# Antibody changes at the surface of an AsnC/Lrp domain protein

The target was a bacterial transcription regulator AsnC/Lrp ligand binding domain-containing protein.

Target sequence (residues cited without a prefix): MATRAYILIEAAVGKAKPVAEGVANMTFPNARVVSVDAVTGPYDAIALLEGDDLDRVGTAITDGIQQVDGVQRTTTCLVVKLG

Starting Fv (H: for heavy, L: for light, each numbered sequentially): VH: EVQLVESGGGLVQPGGSLRLSCAASGFLFKFVGMNWVRQAPGKGLEWVGEIRSQLLDYTTHYAESVKGRFTISRDDSKNSLYLQMNSLKTEDTAVYYCARLFINVSNDGGKPPPGPPWGQGTTVTVSS VL: DIVMTQTPLSLSVTPGQPASISCKSSQSLLDYRGYNKLNWVLQKPGQSPQRLIYEASYRFSGVPDRFSGSGSGTDFTLKISRVEAEDVGVYYCMQDLELPTFGQGTKLEIK

Backbone model:
Amino acid sequence: MATRAYILIEAAVGKAKPVAEGVANMTFPNARVVSVDAVTGPYDAIALLEGDDLDRVGTAITDGIQQVDGVQRTTTCLVVKLG
Amino acid sequence: EVQLVESGGGLVQPGGSLRLSCAASGFLFKFVGMNWVRQAPGKGLEWVGEIRSQLLDYTTHYAESVKGRFTISRDDSKNSLYLQMNSLKTEDTAVYYCARLFINVSNDGGKPPPGPPWGQGTTVTVSS
Amino acid sequence: DIVMTQTPLSLSVTPGQPASISCKSSQSLLDYRGYNKLNWVLQKPGQSPQRLIYEASYRFSGVPDRFSGSGSGTDFTLKISRVEAEDVGVYYCMQDLELPTFGQGTKLEIK
């Protein structure tokens, strides 16, 4: 069963759009970017990642999304199944 | 493994030019902003300039001490960063490092990130 | 440019004893979200610089917990609770709120 996570992204001032576009175009060997949306509120973009397991999703975050120029901080919210 | 390797340093006379290269590997270079930092003999670290990724239109910024004389460029297809240095002065004598300076962090209480690497440096000597 | 001022510029410490380095900035390093854009960098003799601390107080992976950072706004401190021989080198504070600037460096030596 695939691991899914929402990544809440804080971007540099005025950079939400290029950050969201950049993240949307990233590829990873064992994880993929399902969607990315620029948002209002305390975060600037939200990405949905899907990978084979938690380690693969974590690698896409640390080696990928967090490295994108204009990203300042990420918060990971793992998808869980509730009843 | 993340690596940054500088090359192109050497001896040059005042008023001359030199082009430094930095070969990057082990990370998604095209998405990352890059920096040059220098260190004159016996002195501290001095930021030289930056080039942003394609996402931020390859925008460049320079320290006042080098503005107008130095040009930073990159070739994402070759994972390479460049520093073109013109009108060199004796005070430009230094070890030049390429580096990723911006911090990429997580709020989720996970393990701390690895520190971004610096290259080993390449030495530029400007002397008559 | 934001001016970063370190004190002391040189520090000689007996092994096992604590060390403390101060860094002051010419303006607040708090960004619009309230994060302190202050880093500590170590350059060991003959080596390239390496990062120790980000956002004033958070250690990078592999940095021993004897290193701790504190402070906010304009006043920051790096502490080493028990100095070891491998800690010798020059310590720099660096701001990345704007175009980066470094402090003058603090040379740490063992007595």

The structures and binding effects below, however plausible, were computed rather than measured.

## CDR-H3 and CDR-H2 around target Q66 and D69

The first variant carried H:N104S, and predicted binding was enhanced. In CDR-H3, the asparagine had rested against target Q66 and hydrogen-bonded to its backbone. Serine gave up that bond but sat against Q66, V71 and Q72. Next door, H:V105 gained a backbone-to-backbone hydrogen bond with Q72, and H:S106 gained a hydrogen bond to Q66. The smaller side chain may have let the loop settle along the target's strand. This variant became the incumbent.

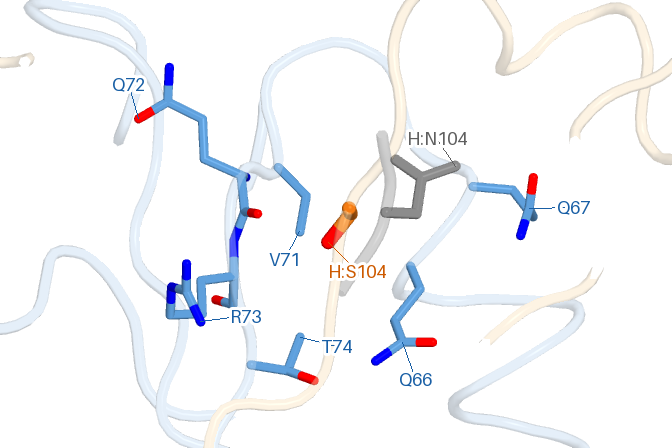
H:N104S near Q66, V71 and Q72, with the old side chain gray, the new one orange and target residues blue. In every panel, a dashed line is a polar contact in that particular model; the description keeps to bonds found in a majority of the models.

Per the model, H:L56M probably did not alter affinity. The CDR-H2 leucine had touched K15, P18 and D69, and methionine kept K15 and D69 while losing P18. A flexible hydrophobic side chain of similar size seemed an adequate substitute, but the incumbent kept leucine.

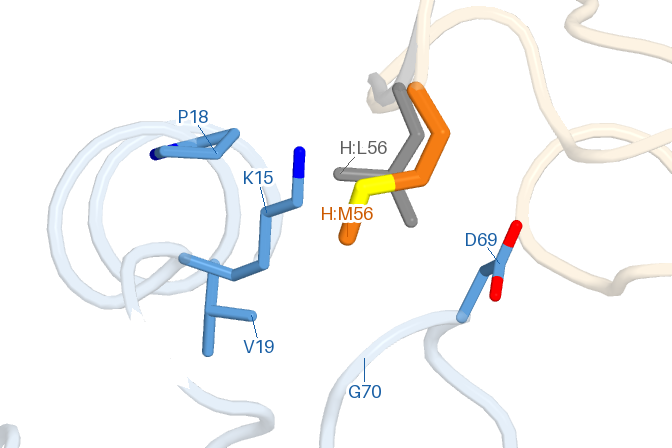
H:L56M beside target K15, P18 and D69.

With H:S106T, predicted binding held. This CDR-H3 position traded serine's hydrogen bond to Q66 for one from threonine to the backbone of T74. Both residues offer a hydroxyl, and the exchange of partners was apparently even. Serine stayed.

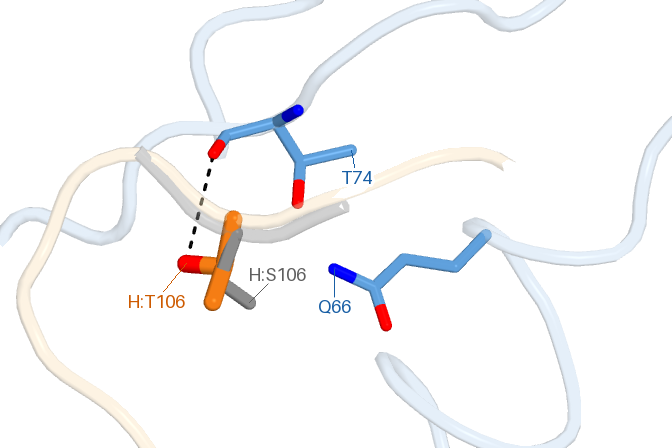
H:S106T with target Q66 and T74.

## The CDR1 loops and CDR-H2

The model suggested that H:F31Y/L:Y32H enhanced recognition of the target. In CDR-H1, tyrosine kept phenylalanine's contacts with M26 and V68 and its backbone hydrogen bond with D69, but lost G22. In CDR-L1, histidine stayed against V13 without the old tyrosine's hydrogen bond to the A11 backbone. These losses did not explain the gain, and neither change could be credited alone. Both entered the incumbent.

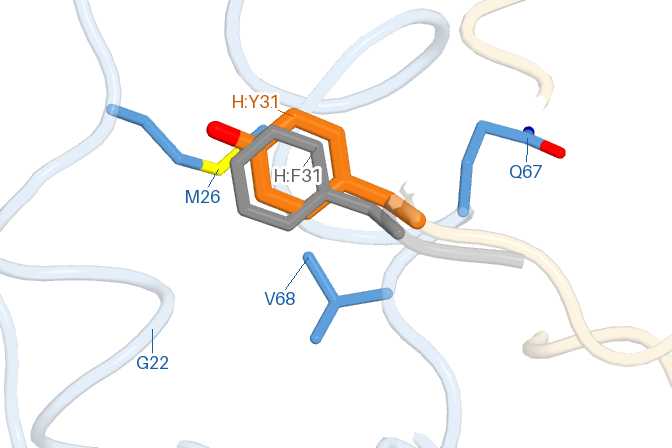
H:F31Y among target G22, M26, Q67 and V68.

Next came H:L56F, which diminished predicted binding. Phenylalanine kept K15 and D69, left P18 and reached G70. Methionine had also left P18 at no evident cost, so the likelier trouble was fitting a broad, rigid ring beside the target's D69 and G70 loop. Leucine was retained.

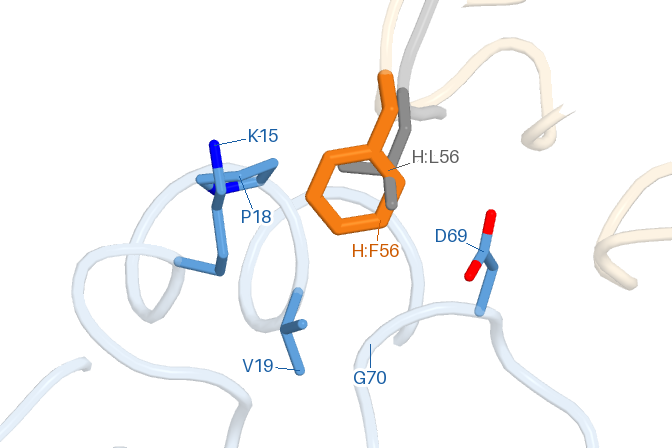
H:L56F near target K15, P18, D69 and G70.

Per the model, H:R52N/L:R33M probably lowered affinity by a large margin. H:R52 in CDR-H2 had formed a salt bridge with D69, which the shorter asparagine hardly reached. L:R33 in CDR-L1 had formed salt bridges with E10 and D44 and hydrogen bonds with Q72 and the A11 backbone, whereas methionine merely leaned on E10. H:S104 also lost a hydrogen bond it had been making to the Q72 backbone. Removing positive partners from two acidic sites plausibly caused the drop, though the share of each was unknown. The pair was discarded.

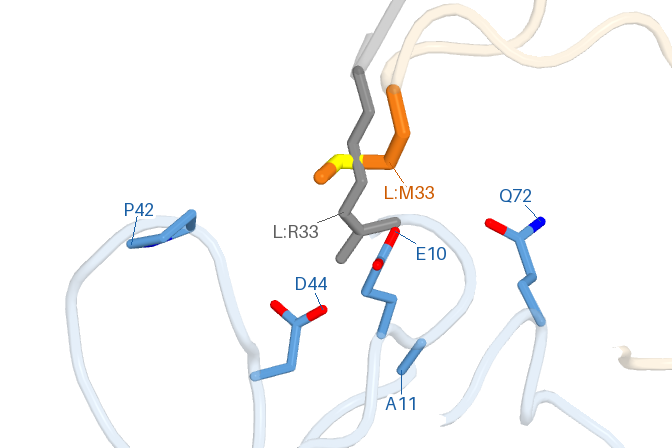
L:R33M with target E10, A11, D44 and Q72.

## The Q72 strand and the edge of CDR-H1

For the reversion H:S104N, modelled binding worsened. Asparagine still lay against Q66, V71 and Q72, and replaced serine's bond to the Q72 backbone with bonds to the backbones of Q66, V68 and V71. H:N107 also gained a hydrogen bond to E10, and H:D108 closed against T75. The richer contacts did not account for the result, although it agreed with the first variant. Burying an amide here may have cost more than its bonds repaid, and serine remained.

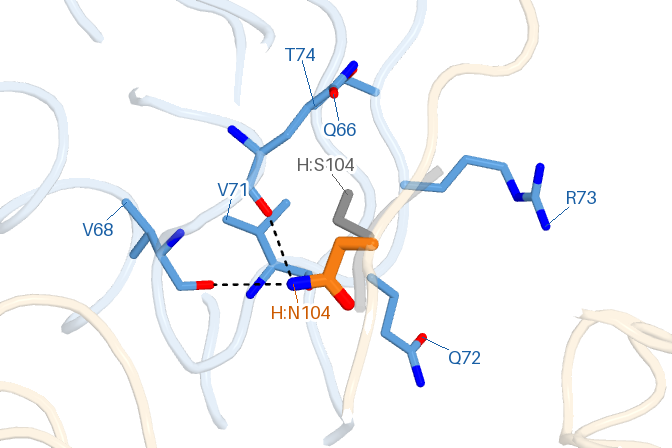
H:S104N beside target Q66, V68, V71 and Q72.

The model suggested that H:L28H/H:S104M severely hindered recognition. In CDR-H1, leucine had only grazed M26, D63 and G64, while histidine made firmer contact with M26. Methionine at H:104 kept serine's neighbours and added R73, but lost the bond to the Q72 backbone. A long side chain could have crowded the loop against the strand, though the histidine could not be excluded as a cause. Neither was kept.

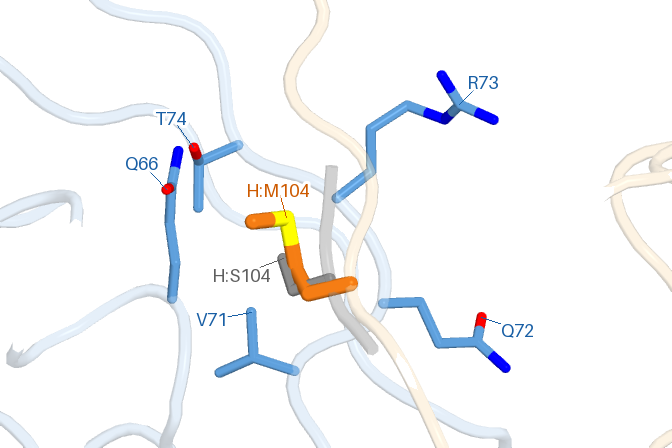
H:S104M against target Q66, V71, Q72 and R73.

Another variant combined H:S104N/H:D108K, and predicted binding was diminished. Asparagine again swapped the Q72 backbone bond for those to Q66, V68 and V71. Further along CDR-H3, aspartate had been in marginal contact with T75 and T76, and lysine settled onto T75. Since H:S104N alone had produced a similar decline, lysine showed no clear effect of its own. The incumbent stood.

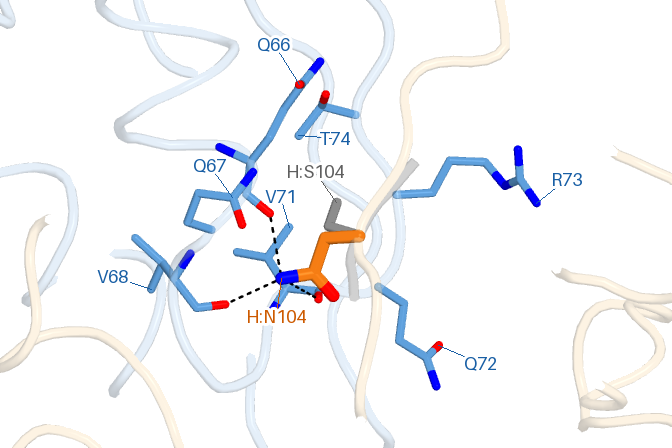
H:S104N with target Q66, V68, V71 and Q72.

## Contacts around target D69 and R73

Per the model, H:S53G/L:E55M probably lowered affinity sharply. H:S53 in CDR-H2 had hydrogen-bonded to D69 through both backbone and side chain, and L:E55 in CDR-L2 had formed a salt bridge with R73. The variant could not be placed reliably on the target, so its contacts were unknown. Glycine removes a hydroxyl and loosens a loop, while methionine removes a charge, and either could have mattered. Both were dropped.

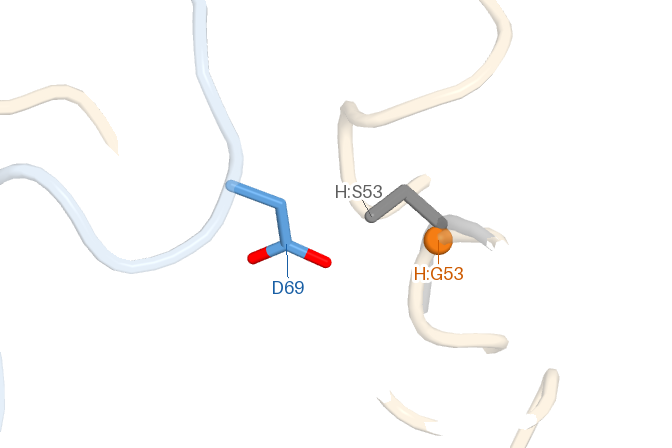
H:S53G near target D69, with the variant overlaid on the incumbent's pose.

With H:R52W alone, computed binding worsened. Tryptophan lay against K15 and abandoned arginine's contact and salt bridge with D69. H:L55 picked up P18, and H:S104 gained a hydrogen bond to the V71 backbone, but these evidently fell short of compensating. This single change supported the inference that D69 needed a positive partner, and arginine stayed.

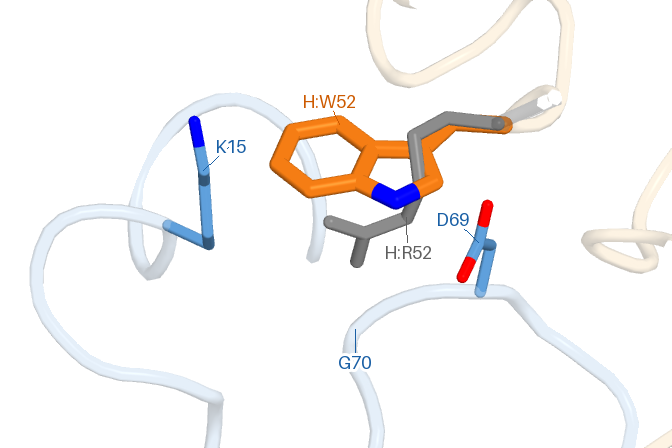
H:R52W beside target K15, D69 and G70.

The model suggested that H:Y31M/H:S104N hindered recognition. Methionine preserved the V68 contact and the backbone bond with D69, but lost the ring's contact with M26. Asparagine made the same exchange of backbone bonds as before. It had been unfavorable by itself, so the cost of removing the ring remained uncertain. The incumbent was unchanged.

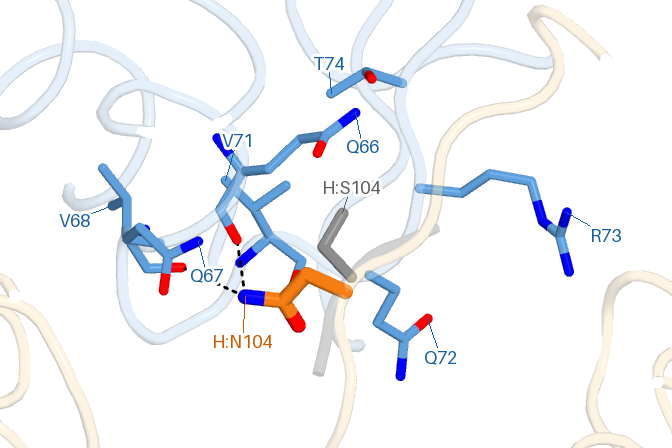
H:S104N among target Q66, V68, V71 and Q72.

## The helix at target G22 and the interface rim

The next change was H:L55W, and predicted binding was enhanced. This CDR-H2 leucine had touched only G22, whereas tryptophan spread across P18, E21, G22 and N25. Glycine leaves an open patch on a helix, which a broad indole ring may have covered better than leucine could. H:Y31 also gained hydrogen bonds to the side chain and backbone of N25, while H:S53 lost its side-chain bond to D69. The tryptophan joined the incumbent.

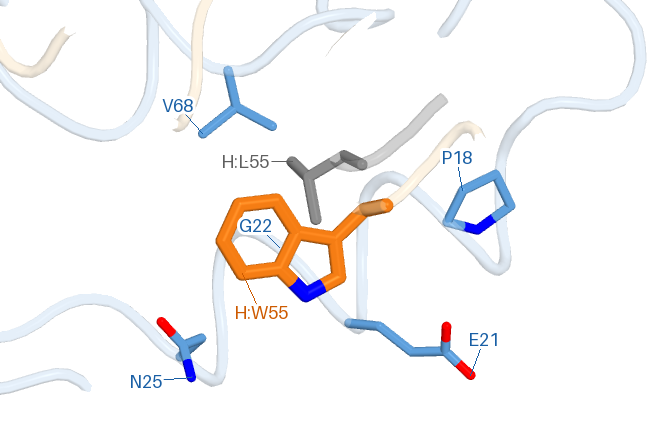
H:L55W with target P18, E21, G22 and N25.

Per the model, H:S106T probably left affinity unaltered in this background too. Serine now only skimmed Q66 and T74. Threonine again bonded to the T74 backbone, and H:D108 gained contact with T75. An interface hydrogen bond often just replaces one to water, which could explain the lack of benefit. Serine was kept.

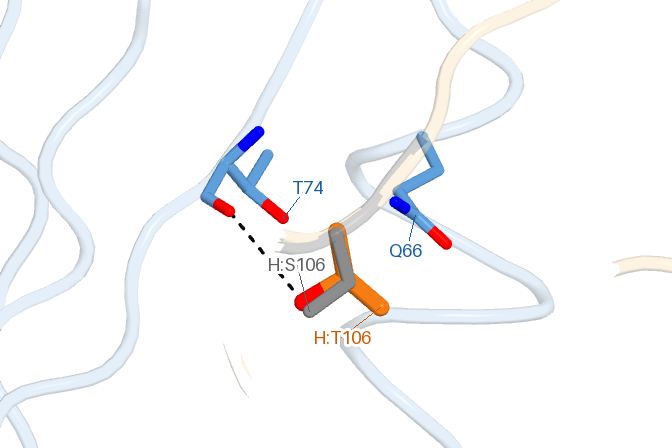
H:S106T near target Q66 and T74.

For H:L28F, expected binding held. Leucine had been at the fringe of target M26, F28, D63 and G64, and phenylalanine pressed against them, while H:Y31 added packing with N25. Why the extra contact brought no clear gain was not apparent, and the change was not adopted.

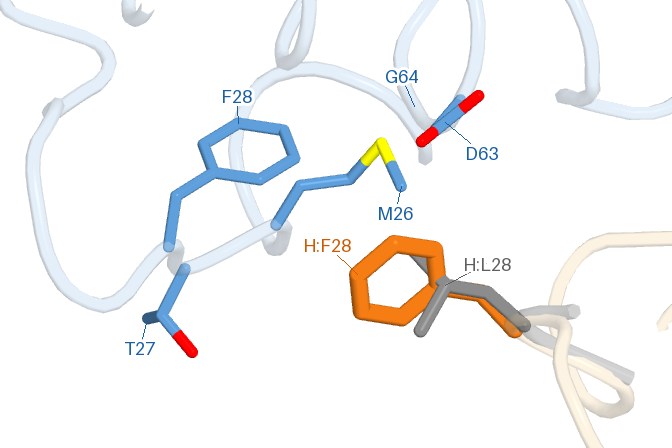
H:L28F beside target M26, F28, D63 and G64.

## Target Q67 and the strand from Q72 to T76

The model suggested that H:V32S/H:D108K greatly hindered recognition. H:V32 in CDR-H1 had rested on Q67, and in this incumbent H:D108 hydrogen-bonded to both the backbone and side chain of T76. No trustworthy bound arrangement emerged for the variant. Serine might have weakened the packing, and lysine could not accept hydrogen bonds as aspartate had. The earlier H:D108K variant came from a design without those T76 bonds, so it could not settle which change mattered here. Neither was carried forward.

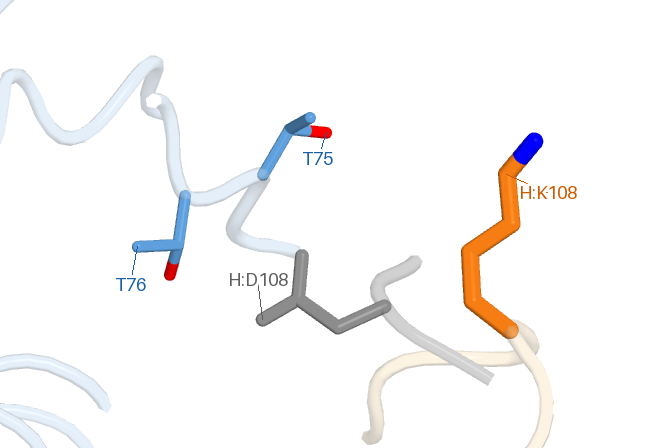
H:D108K near target T75 and T76, with the variant overlaid on the incumbent's pose.

H:S104V was also examined, and predicted binding was essentially unaffected. Valine kept the contacts with Q66, V71 and Q72 but lost the bond to the Q72 backbone, while H:S106 regained its bond to Q66. Alongside the asparagine and methionine variants, this suggested that compactness mattered more at H:104 than a hydroxyl. The incumbent kept serine.

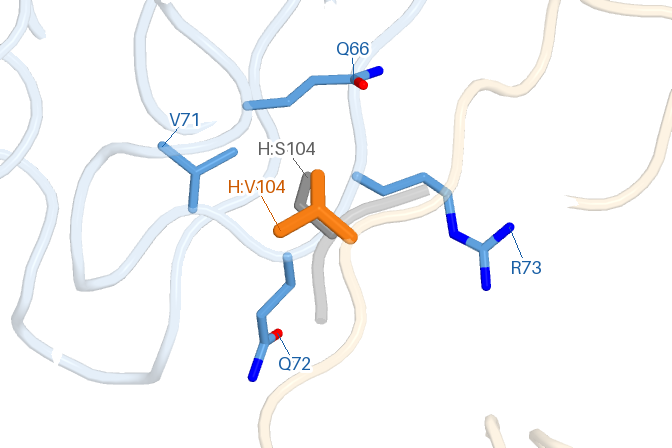
H:S104V against target Q66, V71 and Q72.

## The whole interface

The best design carried H:F31Y/H:L55W/H:N104S/L:Y32H. It was predicted to bind far better than the starting Fv, and its interface was modelled with confidence.

Its sequence: VH: EVQLVESGGGLVQPGGSLRLSCAASGFLFKYVGMNWVRQAPGKGLEWVGEIRSQWLDYTTHYAESVKGRFTISRDDSKNSLYLQMNSLKTEDTAVYYCARLFISVSNDGGKPPPGPPWGQGTTVTVSS VL: DIVMTQTPLSLSVTPGQPASISCKSSQSLLDHRGYNKLNWVLQKPGQSPQRLIYEASYRFSGVPDRFSGSGSGTDFTLKISRVEAEDVGVYYCMQDLELPTFGQGTKLEIK

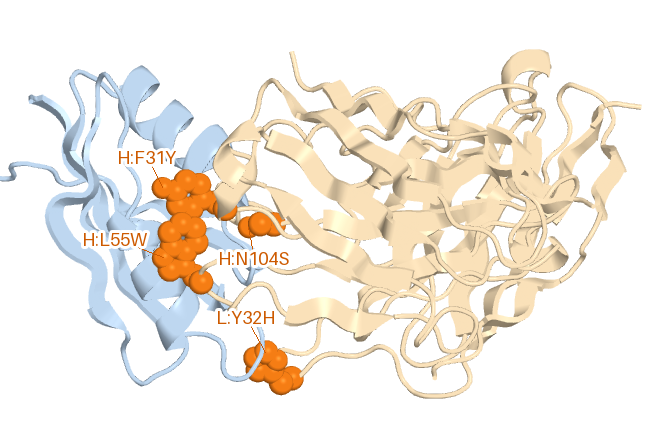
The final complex, with the target pale blue, the binder pale orange and side chains that differ from the start as orange spheres.

The predictions favored a compact residue at H:104, serine or valine, with H:V105 and H:N107 pairing their backbones with the target strand at Q72 and T74. They favored tryptophan at H:55 across the G22 helix, leucine or methionine at H:56, and arginine at H:52 opposite D69. H:Y31, against N25, M26 and V68, and L:H32, against V13, were supported only as a pair.

Other positions looked worth preserving, though that evidence came from double changes: a positive L:R33 facing E10 and D44, a negative L:E55 facing R73, H:S53 at D69, H:V32 on Q67 and H:D108 at T76.

The predictions argued against asparagine, and possibly longer side chains, at H:104, against phenylalanine at H:56, and against trading salt bridges for neutral packing. A larger ring at H:28 or threonine at H:106 offered no clear predicted benefit, even where it added contact.